Designing a minibinder for a bacterial DUF1795 domain-containing protein

Target sequence: MSTNIESFGISVEVPDGWNGQIFRRPGDAGAQPQAVDEGDSSTFPVVHVGNFWLPAVRGDFGSGAVEQMSHDDVLVCLLEYEPEAASTALFAHEGIPRFTAGDFDPRTMQRSVAGMAGAQAFFRVNGRAFCVYAVVGSYARRSHLAPSVNRVLEGIEIG

Starting binder: GSKEEKEKLAKELKKKLDKFYDKHLGDNENPPPGSRELVVNAEKALDNGRYEAAKEALEMLKKKNPDLADEIDKFIEIAKKILAA

A model of the two together, with the target as the first chain:
Amino acid sequence: MSTNIESFGISVEVPDGWNGQIFRRPGDAGAQPQAVDEGDSSTFPVVHVGNFWLPAVRGDFGSGAVEQMSHDDVLVCLLEYEPEAASTALFAHEGIPRFTAGDFDPRTMQRSVAGMAGAQAFFRVNGRAFCVYAVVGSYARRSHLAPSVNRVLEGIEIG
Amino acid sequence: GSKEEKEKLAKELKKKLDKFYDKHLGDNENPPPGSRELVVNAEKALDNGRYEAAKEALEMLKKKNPDLADEIDKFIEIAKKILAA
């Protein structure tokens, strides 16, 4: 049975056995993960979804969590930006993207973790601007893991 | 501007961005979150001829990194030259 979580006009269908959270900073105790450093200060919504336990101390782009990932794990981070960004060329792609295996690259990682790879895209939906940042626990298995990332993305609705 | 001149300037900008990344955004640095992603996006945009998107990524990088604004402005000026070429 999947669980739907919803906050800030973002709805996420979290698969059975997966973990998800929608938050922004600052929030009530327990309403957001503890920041890894001062840069984890997003005042717009952040979504984290993973098929592993998400550590209580983790950054907006998944630092702290990515270091815990195994070869079969994926992490999806969705980060909203200020509304003015939605009218810029950077966020011009309309709609939530999907990733192929070729989109995953070790250099796309926020911080290098041996054997892992990330993918990112900037897009807009309904006048709201986002970056999606996905991490696969094994670069070598990216063809196997990318469908799991896309399954998460298919379960996201932004209103 | 010719296609060849745009591509030459884009390659030069990409080399400068690689050095900027290594100097300020590498694993031993703690940049504002999203900064690495913006540089990678700008480089991919340059590779694909999406020069306005590259410039906008650099503008956002500057907003996130005000202490590096002078250096980033040099990259933005190159992006503007590409667009004007």

Nothing here was measured: every structure and every effect on binding is a computed prediction.

1. The starting binder is the first template, meaning the best design so far. It has no reliable modelled pose, so Asp18 (helix 1), Glu29 (loop) and Lys63 (helix 3) have no assignable partners. Is the binder predicted to bind better with D18E, E29F and K63E? No, about the same. This candidate also fails to settle on the target, and the template stays.

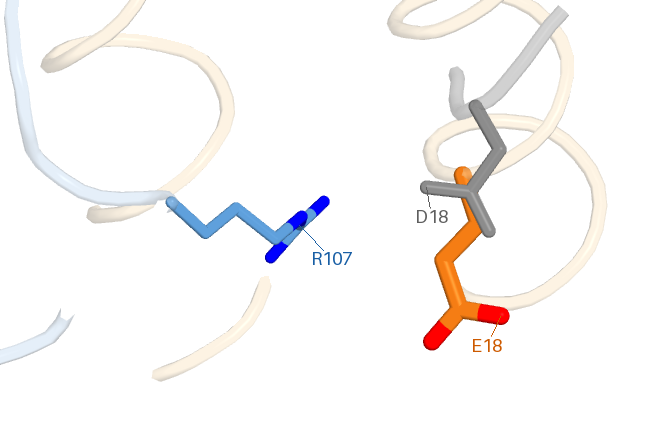
Change D18E near target Arg107, with the old side chain gray, the new one orange and target residues blue, as in all close-ups. Only one of the repeated predictions is pictured each time, with dashes for its possible hydrogen bonds; only those that persist from model to model count as bonds in the text.

2. Binder Ala45, in helix 2, likewise has no assignable partner. What binding outcome is expected from A45L? Likely much improved, and this becomes the template. A defined pose appears, yet Leu45 only grazes target Leu90. So light a contact hardly explains the gain; leucine may instead steady the binder's helices in a shape that fits.

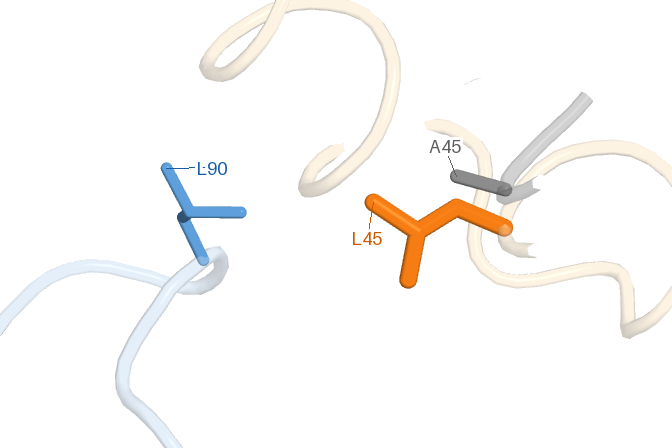
Change A45L beside target Leu90.

3. Pro31, in a binder loop, brushes target Gln110. What is the expected effect of P31Q on affinity? A decrease. Gln31 hydrogen-bonds to the backbone of Gln110, but binder Asn30 loses its hydrogen bond to target Arg111. Proline's rigidity probably helps position the loop.

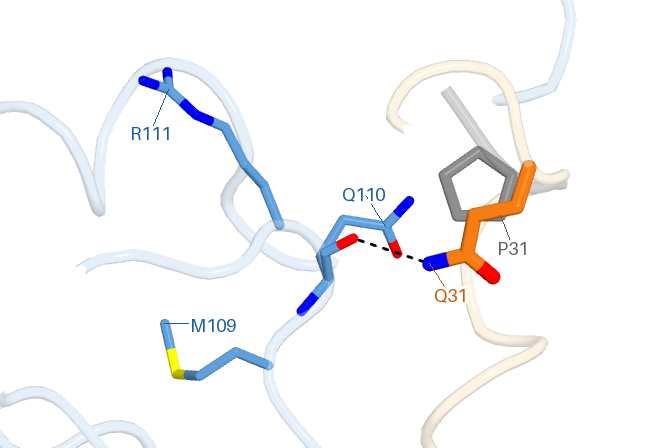
Change P31Q with target Met109, Gln110 and Arg111.

4. Binder Leu38 (helix 2) rests on target Phe122, Leu45 grazes target Leu90, and Ala53 (helix 3) sits against target Ala89. Does a candidate with L38E, L45A and A53G lose or gain predicted affinity? It loses a great deal, along with any reliable pose. Restoring Ala45 could be enough, given the starting binder's behavior, though a charge against phenylalanine and a glycine within a helix may also hurt.

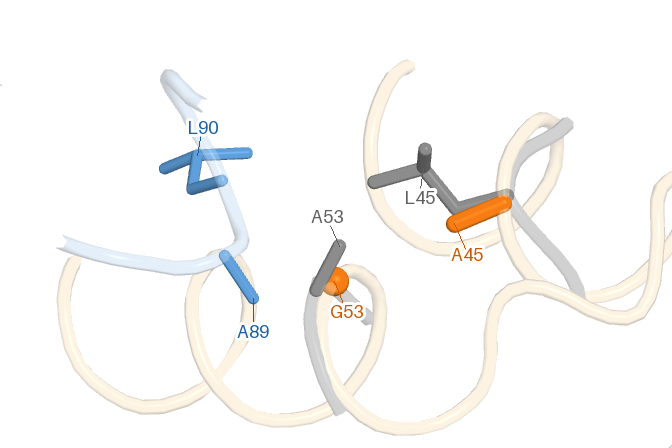
Changes A53G and L45A, overlaid on the template's pose, with target Ala89 and Leu90.

5. Binder Leu45 has only its light contact with target Leu90. True or false: L45P strengthens predicted binding? False; it gets much weaker, and no dependable pose remains. Proline lacks the backbone NH a helix needs and may distort helix 2. Like alanine, it also offers less hydrophobic bulk than leucine.

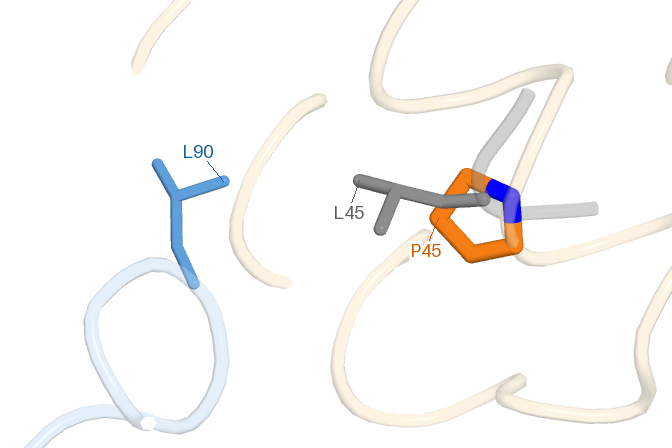
Change L45P near target Leu90.

6. Binder Glu43, in helix 2, forms a salt bridge with target Arg107. Say we make E43F: gain, loss or no real change in predicted binding? A large loss. The candidate has no settled placement. Phenylalanine cannot balance arginine's positive charge, which suggests this salt bridge is an anchor.

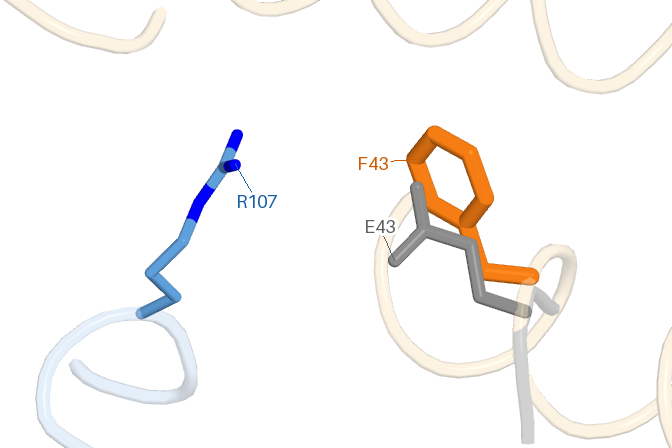
Change E43F near target Arg107.

7. Binder Glu56, in helix 3, lies against target Thr88 and Ala89 and hydrogen-bonds to the backbone of Ala89 and Leu90. Is binding predicted to be better with E56L? No, far worse, and the pose becomes uncertain. A carboxylate suits the exposed backbone NH groups of a loop, and leucine's inability to accept their hydrogen bonds is the likely problem.

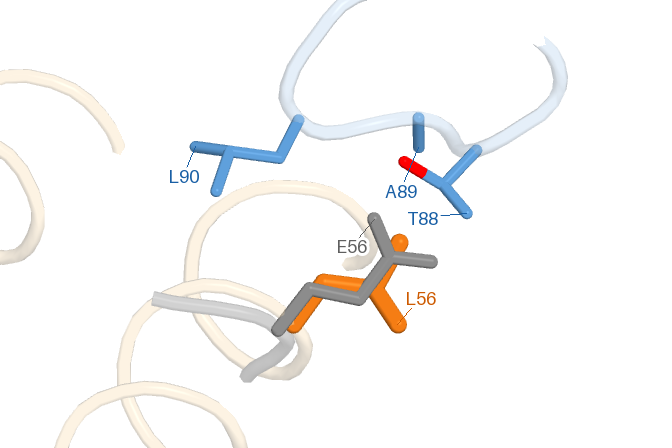
Change E56L near target Thr88, Ala89 and Leu90.

8. In binder helix 1, Asp18 forms a salt bridge with target Arg107, while Tyr21 packs against that arginine and bonds to its backbone. Binder Glu56 holds the target's Ala89–Leu90 backbone. What outcome is expected from D18F, Y21D and E56Q? Likely impaired binding. Phe18 leans on Arg107 and Asp21 takes over the salt bridge, while Gln56 keeps only a contact with target Thr88. Binder Asp27 picks up target Ser112, but Arg36, Glu37 and Asn41 in helix 2 each lose a contact. The missing backbone bonds may matter, though no change is isolated.

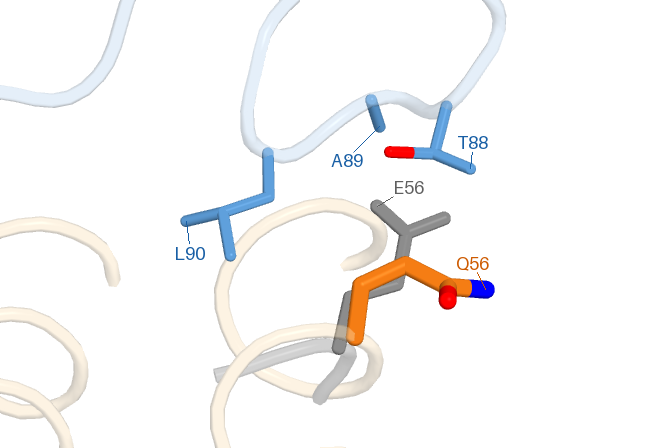
Change E56Q with target Thr88, Ala89 and Leu90.

9. Binder Asn41, in helix 2, hydrogen-bonds to the backbone of target Gln120 and packs against target Phe122. What should N41T do to predicted affinity? Increase it, and this candidate becomes the template. Thr41 still bonds to Gln120 and touches Phe122, and binder Met60 now reaches that ring too. Threonine's methyl group probably suits the aromatic surface better than an amide does.

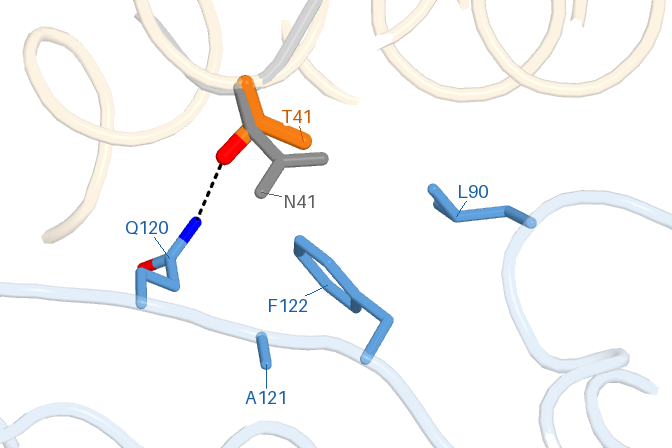
Change N41T with target Leu90, Gln120, Ala121 and Phe122.

10. Binder Glu29 skims target Arg111, Glu37 (helix 2) nestles among target Thr108, Gln110, Gln120 and Tyr133, and Glu52 (helix 3) touches target Ala89. Do E29W, E37Q and E52Q together lose or gain predicted affinity? They gain, and all three enter the template. Trp29 lies against Arg111, and both glutamines keep their predecessors' partners. Binder Arg36 adds a bond to the backbone of target Met109, while a few contacts lapse, including the bond from Thr41 to Gln120. An aromatic ring suits arginine, and a neutral amide may be easier to bury than a charge, but the credit cannot be divided.

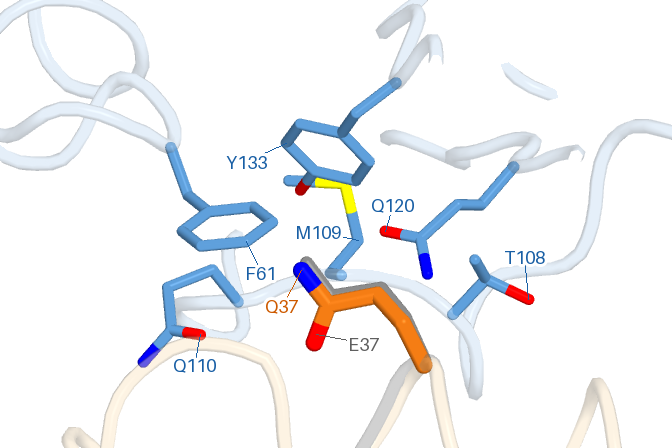
Change E37Q among target Phe61, Thr108, Met109, Gln110, Gln120 and Tyr133.

11. Binder Asp18 still pairs with target Arg107. True or false: D18Y strengthens predicted binding? False; it is essentially unchanged, and Asp18 stays. Tyr18 packs against the arginine, perhaps making up for the lost salt bridge.

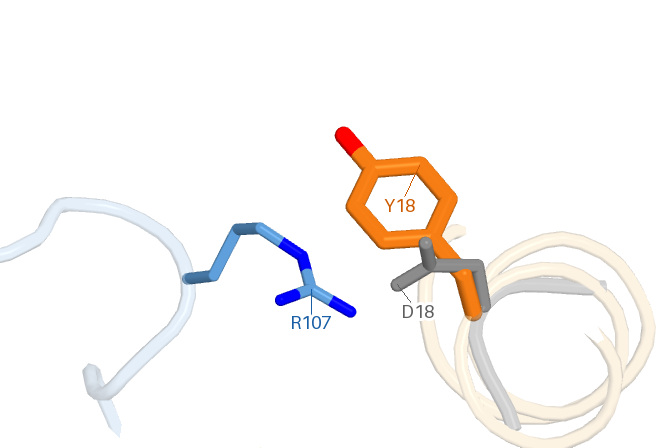
Change D18Y beside target Arg107.

12. Binder Lys44, in helix 2, hydrogen-bonds to the backbone of target Asp103. Suppose we introduce K44R: gain, loss or no real change? No real change is predicted, so Lys44 stays. Arg44 bonds to the backbone of target Gly102 and forms salt bridges with target Asp103 and Asp105. These bring no clear benefit, possibly because water competes for the charged groups.

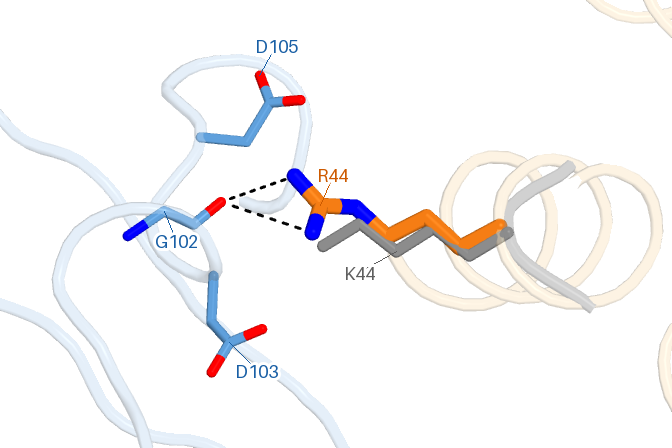
Change K44R with target Gly102, Asp103 and Asp105.

13. Binder Asp18 pairs with target Arg107, Pro32 (loop) brushes target Gln110, and Ala57 (helix 3) grazes target Leu90. Is the binder predicted to do better with D18E, P32N and A57I? No, far worse. Glu18 hardly meets the arginine, and Asn32 has no lasting partner. Ile57 packs against target Leu90 and Phe122, and binder Gln37 gains hydrogen bonds, but the binder's Asn30, Pro31 and Pro33 lose their holds on target Asp37, Gln110 and Phe61, respectively. A loosened loop or crowding by isoleucine could be responsible.

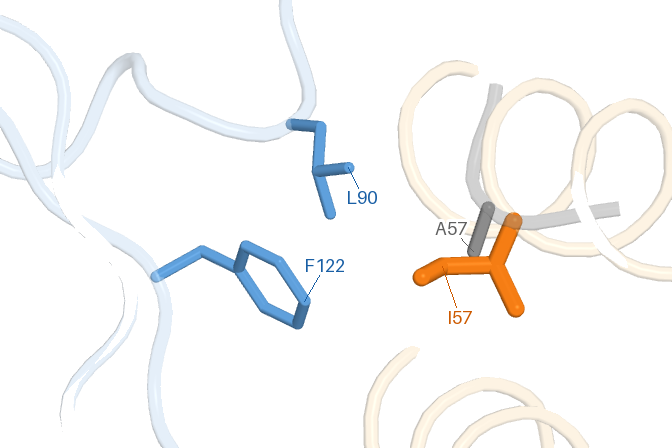
Change A57I with target Leu90 and Phe122.

14. Binder Trp29 and Asn30 both rest on target Arg111, with Asn30 also bonding to target Asp37, and binder Ala53 touches target Ala89. What outcome is expected from W29E, N30P and A53V? Likely severely impaired binding. Glu29 forms a salt bridge with Arg111, and Pro30 touches it but lacks the bond to Asp37. Val53 reaches target Leu90 as well as Ala89, and binder Met60 and Lys63 add contacts, yet binder Arg50 and Gln52 let go of Ala89. The altered loop, a helix 3 nudged by valine, or both may be to blame.

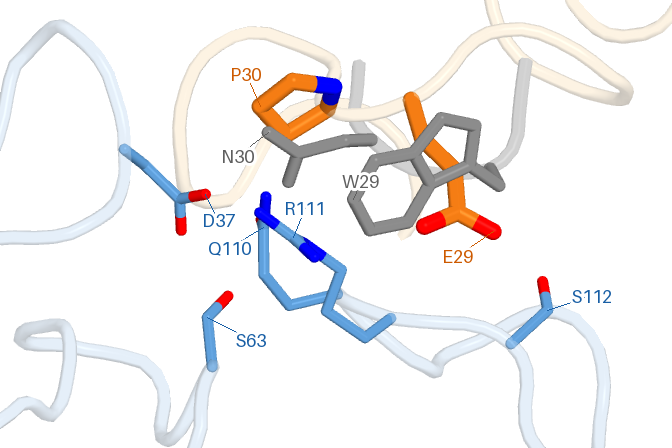
Changes N30P and W29E with target Asp37, Ser63, Gln110, Arg111 and Ser112.

15. Binder Arg50, in the loop before helix 3, hydrogen-bonds to the backbone of target Ala89. What affinity shift is expected for R50V? None to speak of, and the template stays. Val50 makes no persistent contact, so the bond seems dispensable, perhaps because binder Glu56 also holds this target loop.

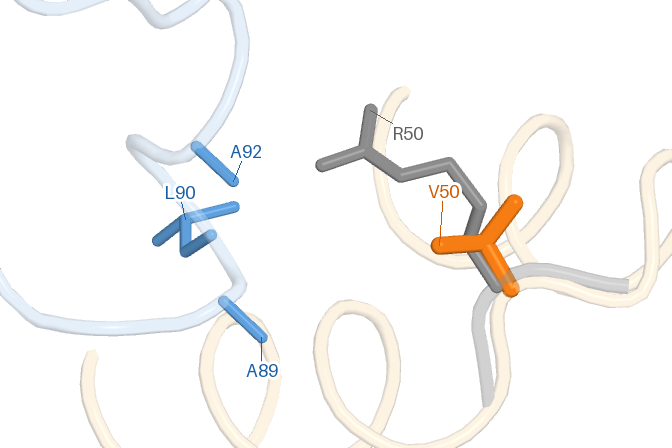
Change R50V near target Ala89, Leu90 and Ala92.

16. Binder Pro32 brushes target Gln110, Leu38 rests on target Phe122, and Glu56 bonds to the target's Ala89–Leu90 backbone. Does a candidate with P32R, L38M and E56P lose or gain predicted affinity? It loses affinity. Arg32 and Met38 keep the old contacts, but Pro56 merely packs against Leu90. Binder Asn28 finds target Arg111 and Ser112, while binder Asn30, Pro31 and Arg50 lose hydrogen bonds. Removing Glu56's bonds and disturbing the loop are both plausible causes.

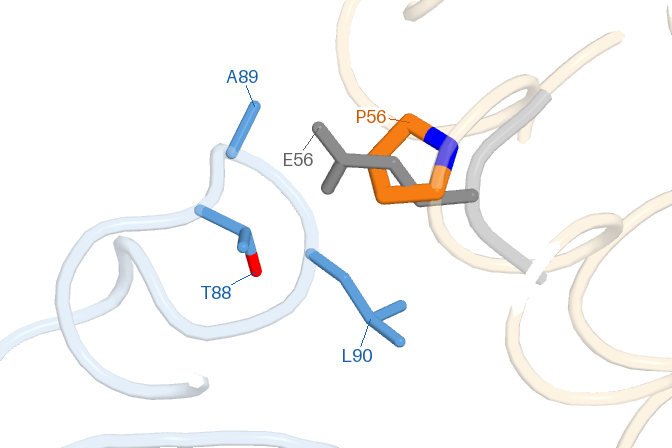
Change E56P with target Thr88, Ala89 and Leu90.

The best design is candidate 10, carrying E29W, E37Q, N41T, A45L and E52Q. Its modelled interface is well defined, and it is predicted to bind far better than the starting binder.

Final binder: GSKEEKEKLAKELKKKLDKFYDKHLGDNWNPPPGSRQLVVTAEKLLDNGRYQAAKEALEMLKKKNPDLADEIDKFIEIAKKILAA

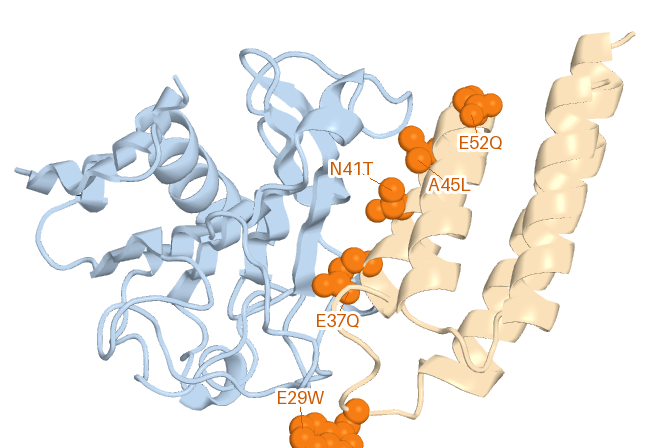
The final complex, with the target pale blue, the binder pale orange and side chains that differ from the start as orange spheres.

What does this target want from a binder? The predictions favor leucine at binder position 45, despite its slight contact, and glutamates at 43 and 56, facing target Arg107 and the Ala89–Leu90 backbone. Around target Phe122 they favor threonine at 41, flanked by the binder's hydrophobic Leu38 and Met60. Binder Tyr21 and Val40 add packing against Arg107.

The binder loop appears best with Asn30 and its prolines intact, along target Asp37, Phe61, Gln110 and Arg111. Tryptophan at 29 and glutamines at 37 and 52 are favored as a set. There is room for tyrosine at 18, arginine at 44 or valine at 50.

The predictions argue against proline or alanine at 45, trading either key glutamate for a hydrophobic residue, and replacing loop prolines. They also caution against altering Ala53 or Ala57, though those were changed only in combinations. New contacts offer little predicted benefit when established ones give way.